The target is a sugar phosphate isomerase/epimerase from Brevibacillus.

Target sequence: MESVKELKPAYVLFHYPKPVILDNRVNWEKWRFADRREYVYESEYSLAEFAEKSACLFAWLDKKSEEYLFTPVLELDACNRYVYDTQIVEDLLLKHPRVKLCLDTGRLFLQEWIDPYFDAKKVLKKYARYAETIHLWTTKITGDEVAYNHFPALPDCQPGAGWAPIEEYLKIIRTENPTVKIVFEHRSEQISAEQLERCYRWVDQLLHGKMVEA

Starting minibinder: MKITLEKAIELAKKNGGSYDDDYNKGVYISDRFKRVSVVEYPSKDGDYSIRYIFDSDKEPVEPAIIFFS

Modelled complex:
């Protein structure tokens, strides 16, 4: 935390949960962790321990946020049912309103691809209102492989062709948190200047354009 | 803390970071989209990275952002 005092950052981002808690029913062979060695299986990490450790983390971040005047941001890594099927994290976010989330569209889609129990849209509906920032990028699954990674969000990249459903994600985000900061996390070498303008216009239209009533 | 683009580039060179001046990344803050340049470099110990973002006038968009791995 000493470097935070000197740098006086707008926000500081950490991956959460740490350790990542892996659902024993899921094949994690193709998953890529932020810290490849910092995980446990759900069978070895109780709900009570998760709740206790999370409460300590949120209290610590809340205290550090007040002391050093930065926004602590927790970016969801792989989530198990403790995160998506309980109120534990939501209750902590309500108790500690200084602590915010980051939701990463590519990570959510990739987990949904490998984890039949994970619903990315449900997580967005549950958590988008607590987000400080969205990390926006798309990815394509072709067969049983990632064909494109950290690809720019473009209207041509349709879910029917194996791309993440970015339009649906952004509609949820608009409903739940219309002022959230969008940070584009695509790789710069994968987009031309013209495609970038199309990306910006499309995302801007989805977040701020006239809504079509269902 | 906001710093100048020149200082950020100096820090990136010193710490093995990068500067992306071709506007291929952006930040969308509230209802205003901004094309940006990004300077990013690792900490000395590699425990985290620091990112600075500048607009087309080379003005800082916001204070530093810190990412822990």
């Amino acid at each position: 935390m000493e470097s935070v005092k000197e740098l006086k950052p707008a926000y500081v981002l950490f991956h959460y949960p740490k350790p990542v808690i892996l659902d024993n029913r899921v094949n994690w062979e193709k998953w890529r962790f932020a810290d490849r060695r910092e995980y446990v299986y759900e069978s070895e990490y109780s709900l009570a321990e998760f709740a206790e450790k999370s409460a300590c983390l949120f209290a610590w971040l809340d205290k550090k946020s007040e002391e050093y005047l930065f926004t602590p941001v927790l970016e969801l890594d792989a989530c198990n049912r403790y995160v998506y099927d309980t109120q534990i994290v939501e209750d902590l976010l309500l108790k500690h309103p200084r602590v915010k989330l980051c939701l990463d569209t590519g990570r959510l889609f990739l987990q949904e691809w490998i984890d039949p129990y994970f619903d990315a849209k449900k997580v967005l509906k549950k958590y988008a209102r607590y987000a400080e920032t969205i990390h926006l990028w798309t990815t394509k699954i072709t067969g049983d492989e990632v064909a494109y990674n950290h690809f720019p969000a473009l209207p041509d990249c349709q879910p029917g062709a194996g791309w993440a459903p970015i339009e649906e994600y952004l509609k949820i985000i608009r409903t739940e948190n219309p002022t959230v900061k969008i940070v584009f996390e695509h790789r710069s070498e994968q987009i031309s200047a013209e495609q970038l303008e199309r990306c910006y216009r499309w995302v801007d239209q989805l977040l701020h354009g006239k809504m079509v009533e269902a | 803390m906001k710093i100048t683009l020149e200082k950020a580039i100096e820090l990136a060179k010193k710490n093995g970071g990068s500067y992306d001046d071709d506007y291929n990344k952006g930040v969308y803050i509230s209802d205003r989209f901004k094309r940006v340049s990004v300077v990013e470099y690792p900490s000395k110990d590699g425990d985290y990275s620091i990112r600075y973002i500048f607009d087309s006038d080379k003005e800082p968009v916001e204070p530093a952002i810190i990412f822990f791995s």

However plausible, the structures and binding effects described here are computed, not measured.

Trial 1. Would the p.Phe67Trp variant bind the target less well than the starting design?

Prediction: Yes, less well. Phe67, in the binder's fifth strand, rests against target Leu13. Tryptophan keeps that contact and also reaches target His135, while binder Lys25 gains a hydrogen bond to the backbone of target His186. These added contacts do not explain the decline. The starting sequence remains the working design.

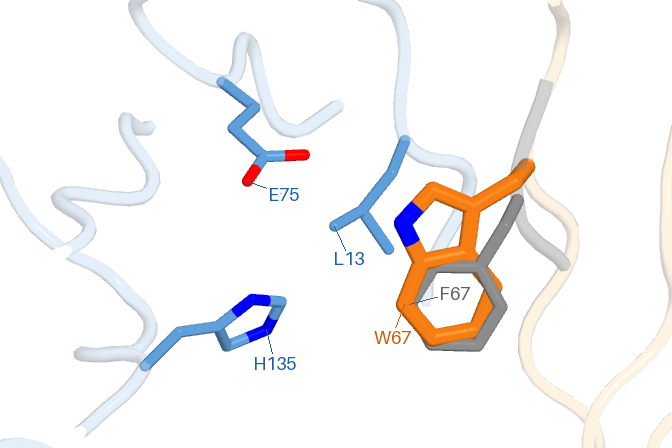
The p.Phe67Trp site, with the old side chain in gray, the new one in orange, and target Leu13, Glu75 and His135 in blue. Dashes in these pictures mark polar contacts in a single prediction; the discussion ignores those that don't recur across predictions.

Trial 2. Do p.Asn24Ser, p.Gly26Glu, p.Arg35Val and p.Phe68Arg together hurt binding?

Prediction: Yes, badly. The variant has no reliable placement, so only the old contacts offer clues. Binder Asn24 and Gly26 make backbone hydrogen bonds to target His186 and Phe184, respectively. Valine cannot keep Arg35's salt bridge to target Glu197, and Arg68 puts a charge where phenylalanine meets the target's nonpolar Val12 and Phe14. Any of the mutations could contribute, and all are dropped.

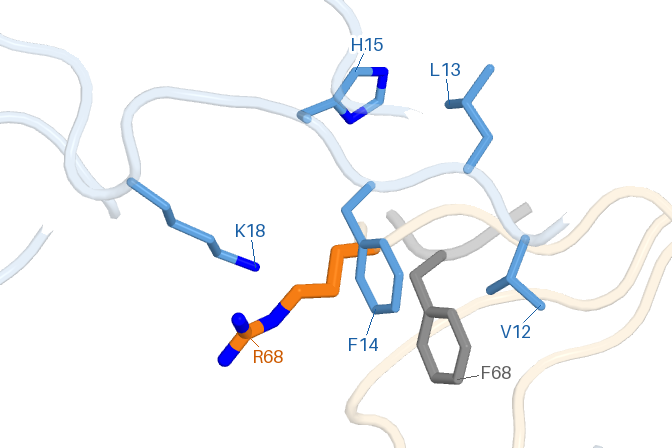
The p.Phe68Arg site with target Val12, Leu13 and Phe14.

Trial 3. Is binding to the target diminished in the p.Lys25Val variant?

Prediction: Yes, diminished. Lys25, in the binder's second strand, only grazes target Phe184, His186, Ser188 and Tyr200. Valine settles against Ser188, but binder Ile29 loses its contact with target Lys181, perhaps a poor trade in this arrangement. The mutation is set aside.

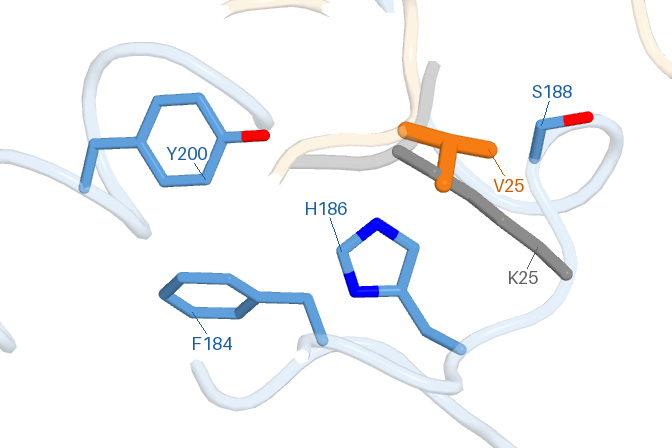
The p.Lys25Val site with target Phe184, His186, Ser188 and Tyr200.

Trial 4. Would a variant with p.Asn24Ala, p.Tyr28Ser, p.Phe33Asn and p.Phe67Ile bind more weakly than the working design, or more strongly?

Prediction: Much more weakly, most likely. No dependable complex emerges. In the working design, binder Tyr28 lies against target Ile182, Leu207 and His208, and binder Phe33 against target Phe184 and Tyr200. Replacing both loop rings with small polar groups plausibly uncovers this largely hydrophobic patch, though the effects at binder positions 24 and 67 cannot be separated out. None is kept.

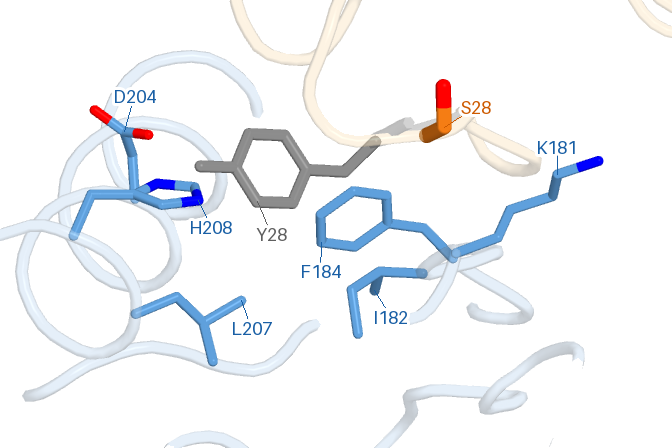
The p.Tyr28Ser site with target Ile182, Asp204, Leu207 and His208.

Trial 5. Would a variant with p.Tyr23Ala, p.Gly26Val, p.Tyr48Asn and p.Phe68Lys bind less well than the working design?

Prediction: Yes, far less well. Its position on the target is uncertain. Beforehand, binder Tyr23 skims target Leu196, binder Gly26 pairs with the backbone of target Phe184, and binder Tyr48 hydrogen-bonds to target Ser3. As in trial 2, Gly26 acquires a side chain and the hydrophobic Phe68 becomes charged, which makes both suspects without isolating either. The set is discarded.

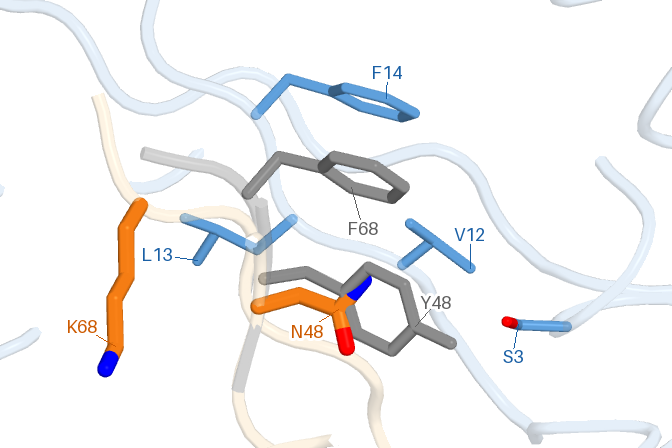
The p.Phe68Lys and p.Tyr48Asn sites with target Ser3, Val12, Leu13 and Phe14.

Trial 6. Does p.Ile66Val hurt binding?

Prediction: No, it helps. One carbon smaller, this fifth-strand residue gives up target Leu7 but still touches target Val4, Pro9 and Val12 and keeps its backbone hydrogen bonds with target Tyr11 and Leu13. Binder Tyr48 leaves target Ser3 for Val4, which binder Phe68 now reaches too. The trim may let these neighbors fit more closely. Val66 enters the working design.

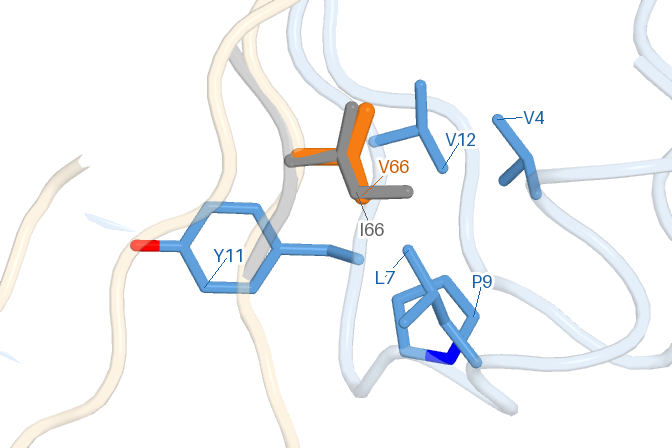
The p.Ile66Val site with target Val4, Leu7, Pro9 and Val12.

Trial 7. Is binding diminished in the variant with p.Tyr23Arg, p.Asn24Ala, p.Lys34Leu and p.Pro60Leu?

Prediction: No; it is enhanced. Binder Ala24 keeps the backbone hydrogen bond to target His186 and the contact with Ser188, while letting go of target Ile191. Arg23, like the tyrosine, only brushes target Leu196, and binder positions 34 and 60 make no lasting contact before or after. Binder Glu62 newly touches target Ala10, but the contacts offer no clear explanation. All four mutations are carried forward.

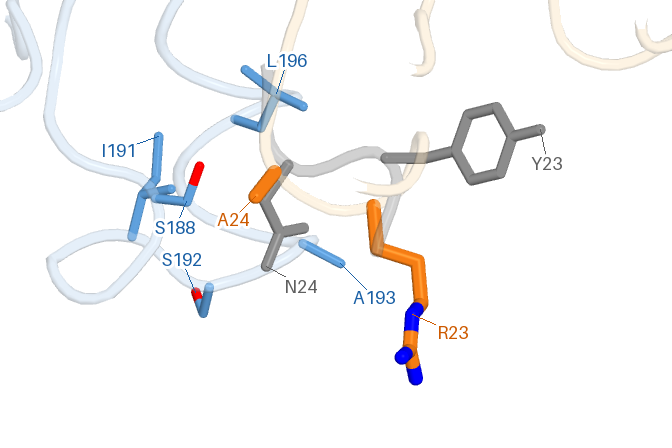
The p.Asn24Ala and p.Tyr23Arg sites with target Ser188, Ile191 and Leu196.

Trial 8. Would a variant with p.Lys25Val, p.Val27Pro and p.Ile53Leu bind more weakly than the working design, or more strongly?

Prediction: More strongly, most likely. The binder shifts on the target. Its residue 25 trades a hydrogen bond to the backbone of target His186 for packing against Lys181 and Val183, and its residue 27 moves from target Lys181 to His208. Binder position 53 still has no steady contact.

The backbone pairing slides by two residues: target Phe184 and Ile182 now pair with binder Ala24 and Gly26 instead of Gly26 and Tyr28. Since p.Lys25Val alone is unfavorable in trial 3, its value may depend on this new alignment, or its companions may outweigh it. All three join the working design.

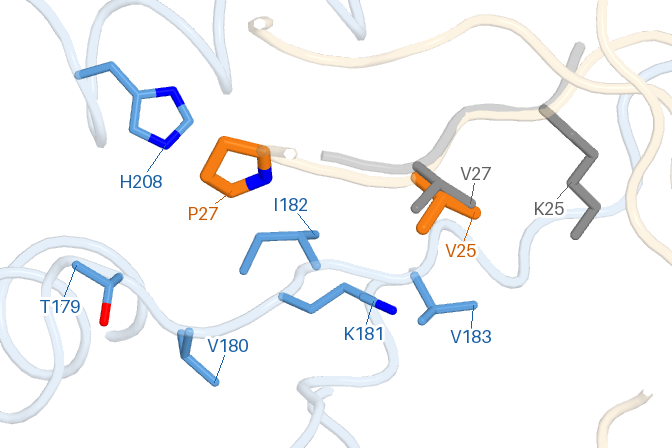
The p.Lys25Val and p.Val27Pro sites, with the old binder laid onto the new pose, beside target Lys181, Val183 and His208.

Trial 9. Would the p.Ala24Trp variant bind less well than the working design?

Prediction: Yes, far less well. Binder Ala24 now nestles against target Phe184 and Tyr200. Tryptophan touches both, but the backbone pairing of position 24 with Phe184 disappears, and binder Asp20 loses part of its hold on target Ser188. Despite new hydrogen bonds nearby, the large ring probably pushes this stretch out of place. Alanine stays.

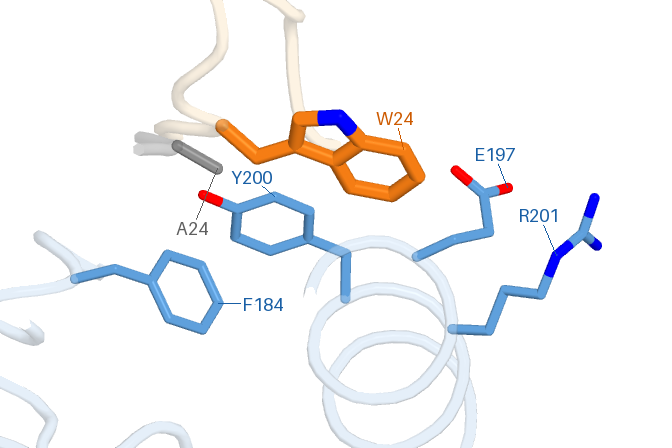
The p.Ala24Trp site with target Phe184, Glu197, Tyr200 and Arg201.

Trial 10. Does p.Asp22Glu hurt binding?

Prediction: Yes, it does. This binder loop residue keeps its charge and its contact with target Leu196, but loses its side-chain hydrogen bond to target Tyr200, and its backbone swaps target His186 for Ser188. Farther off, binder Pro27 leaves target His208, and binder Arg32 loses its salt bridge to target Asp204. Aspartate's shorter reach seems to suit the loop, and it is retained.

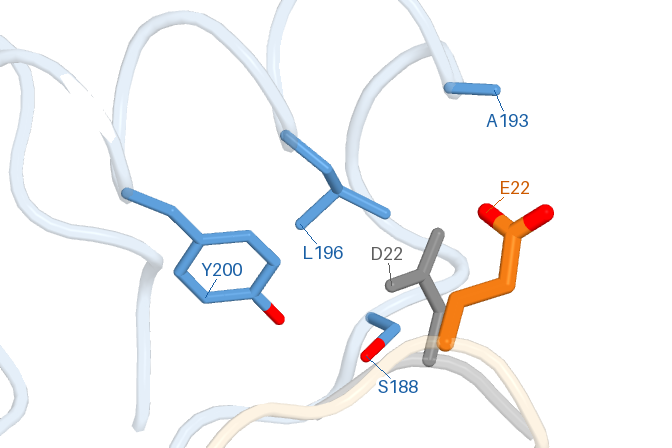
The p.Asp22Glu site with target Ser188, Leu196 and Tyr200.

Trial 11. Is binding diminished in the variant with p.Val25Phe, p.Gly26Trp, p.Pro27Asn and p.Ala64Phe?

Prediction: Yes, greatly diminished. The complex cannot be modelled with confidence. In the working design, binder Gly26 and Ala64 pair with the backbones of target Ile182 and Ala10, while binder Val25 and Pro27 supply packing. Three new aromatic side chains may crowd these close approaches, though no single mutation can be blamed. None is adopted.

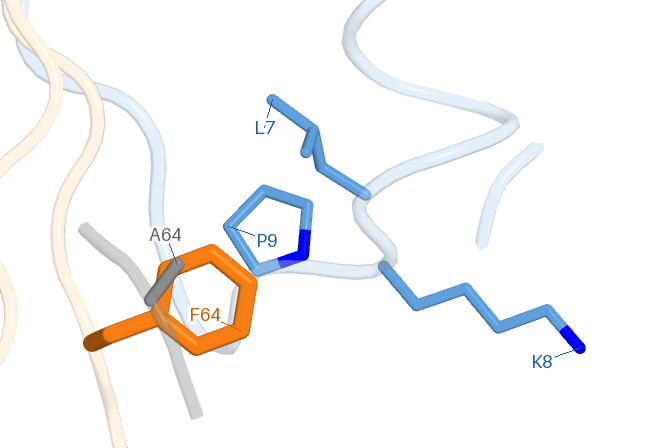
The p.Ala64Phe site with target Leu7, Lys8 and Pro9.

Trial 12. Would a variant with p.Ala24Phe, p.Tyr28Arg and p.Arg32Leu bind more weakly than the working design, or more strongly?

Prediction: Far more weakly, most likely. As with tryptophan, binder position 24 loses its backbone pairing with target Phe184, and binder Asp20 loses contacts with target Ser188. Arg28 replaces tyrosine's packing against target Lys181 with a like charge, and Leu32 cannot form the salt bridge to target Asp204. Each is a plausible cost, and the working design stands.

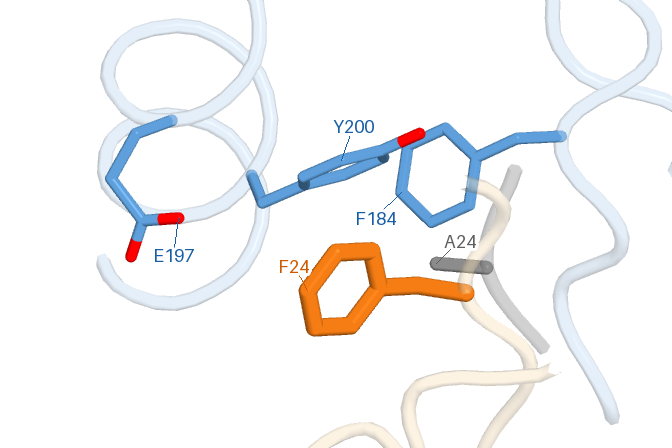
The p.Ala24Phe site with target Phe184, Glu197 and Tyr200.

Trial 13. Would the p.Ala64Leu variant bind less well than the working design?

Prediction: Yes, less well. Ala64, in the loop before the binder's fifth strand, pairs with the backbone of target Ala10. Leucine hardly reaches that residue, and binder Pro63 comes away from target Pro9. Extra bulk seems to displace the loop, a reading that also fits phenylalanine in trial 11. Ala64 remains.

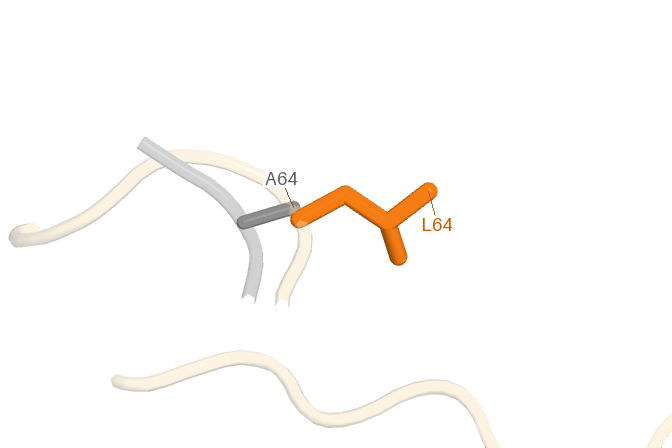
The p.Ala64Leu site, with no target residue near enough to be drawn.

Trial 14. Do p.Ala24Val, p.Arg35Lys and p.Phe68Leu together hurt binding?

Prediction: Yes, severely. Binder Val24 preserves alanine's contacts, yet binder Asp20 parts from target Ser188. Lys35, though still positive, loses arginine's salt bridge to target Glu197 and its contact with Tyr200. Leu68 holds target Val12 and Phe14 but misses Val4. These conservative mutations may add up to more than the contacts gained elsewhere can offset. All are dropped.

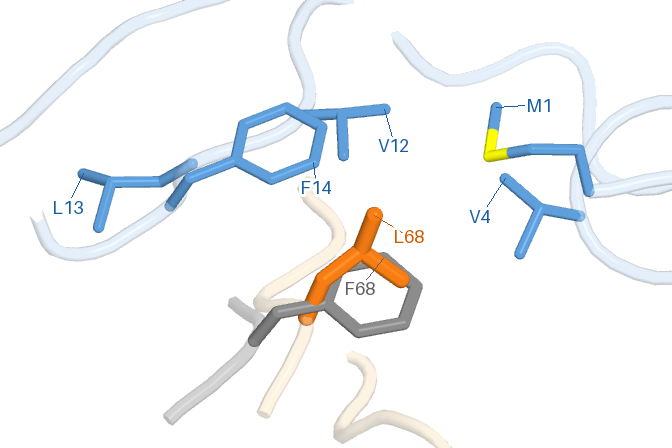
The p.Phe68Leu site with target Val4, Val12 and Phe14.

Trial 15. Is binding diminished in the p.Asp20Asn variant?

Prediction: Yes, diminished. Asp20, in the binder's first strand, sits near the like charge of target Glu189, a repulsion that asparagine removes. However, Asn20 keeps only the side-chain hydrogen bond to target Ser188, losing the packing and the bond to its backbone. Binder Asp22 and Arg23 also lose hydrogen bonds to target Tyr200. This network apparently outweighs the repulsion, and Asp20 stays.

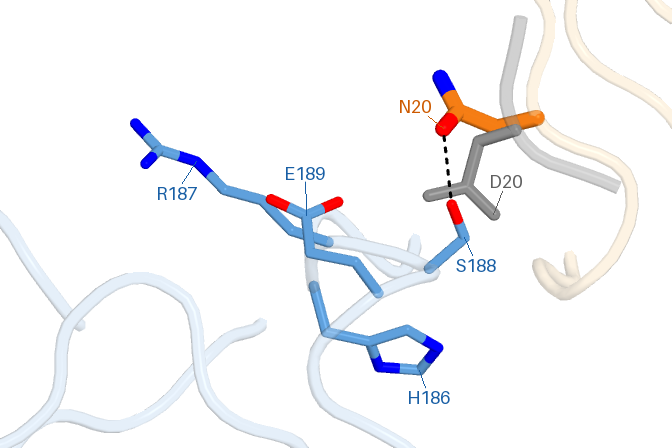
The p.Asp20Asn site with target Ser188 and Glu189.

Trial 16. Would the p.Tyr41Asn variant bind more weakly than the working design, or more strongly?

Prediction: Much more weakly, most likely. Tyr41, in the binder's third strand, has no persistent target contact, yet the variant finds no convincing placement. Interface contacts cannot explain this; the tyrosine may support the binder's own fold. The mutation is not kept.

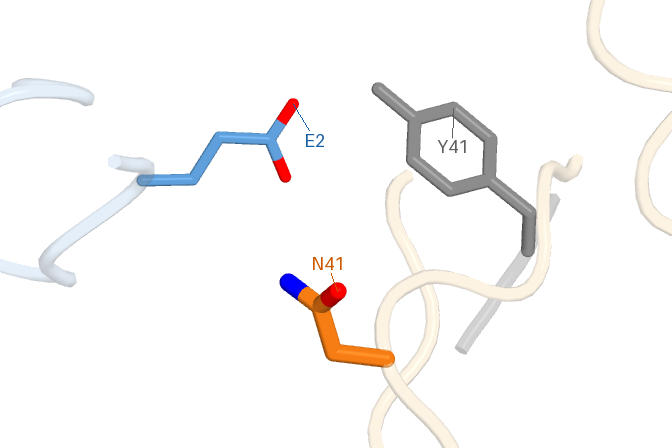
The p.Tyr41Asn site, with the variant laid onto the working design's pose and target Glu2 shown.

The best design is therefore the one from trial 8, predicted to bind far better than the start. It carries p.Tyr23Arg, p.Asn24Ala, p.Lys25Val, p.Val27Pro, p.Lys34Leu, p.Ile53Leu, p.Pro60Leu and p.Ile66Val.

Final sequence: MKITLEKAIELAKKNGGSYDDDRAVGPYISDRFLRVSVVEYPSKDGDYSIRYLFDSDKELVEPAIVFFS

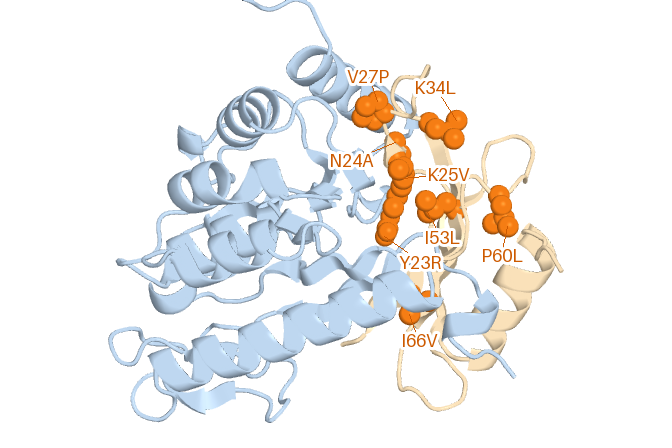
The final complex, with the target in pale blue, the binder in pale orange, and side chains that differ from the start as orange spheres.

The predictions favor a binder that pairs backbone to backbone with two stretches of this target. Along target residues 10 to 13, they favor a small Ala64, a compact hydrophobic Val66 and phenylalanine over tryptophan at binder position 67, with Phe68 covering target Val4, Val12 and Phe14. Along target residues 182 to 184, they favor small residues at binder positions 24 and 26, accompanied by Val25 and Pro27.

Around these pairings, the favored binder uses the short acids Asp20 and Asp22 to hydrogen-bond to target Ser188 and Tyr200, and the aromatic Phe33 to cover target Ile182, Phe184 and Val203. Its Arg32, Arg35, Arg51 and Glu62 form salt bridges with target Asp204, Glu197, Glu185 and Lys181, respectively. The predictions argue against bulk at binder positions 24 and 64, lengthening Asp22, neutralizing Asp20, and assuming that Tyr41 is free to change because it lacks target contacts. Less certainly, since the evidence comes from combined mutations, they also disfavor a side chain at binder position 26, positive charge at 28 or 68, and replacing Arg32 or Arg35.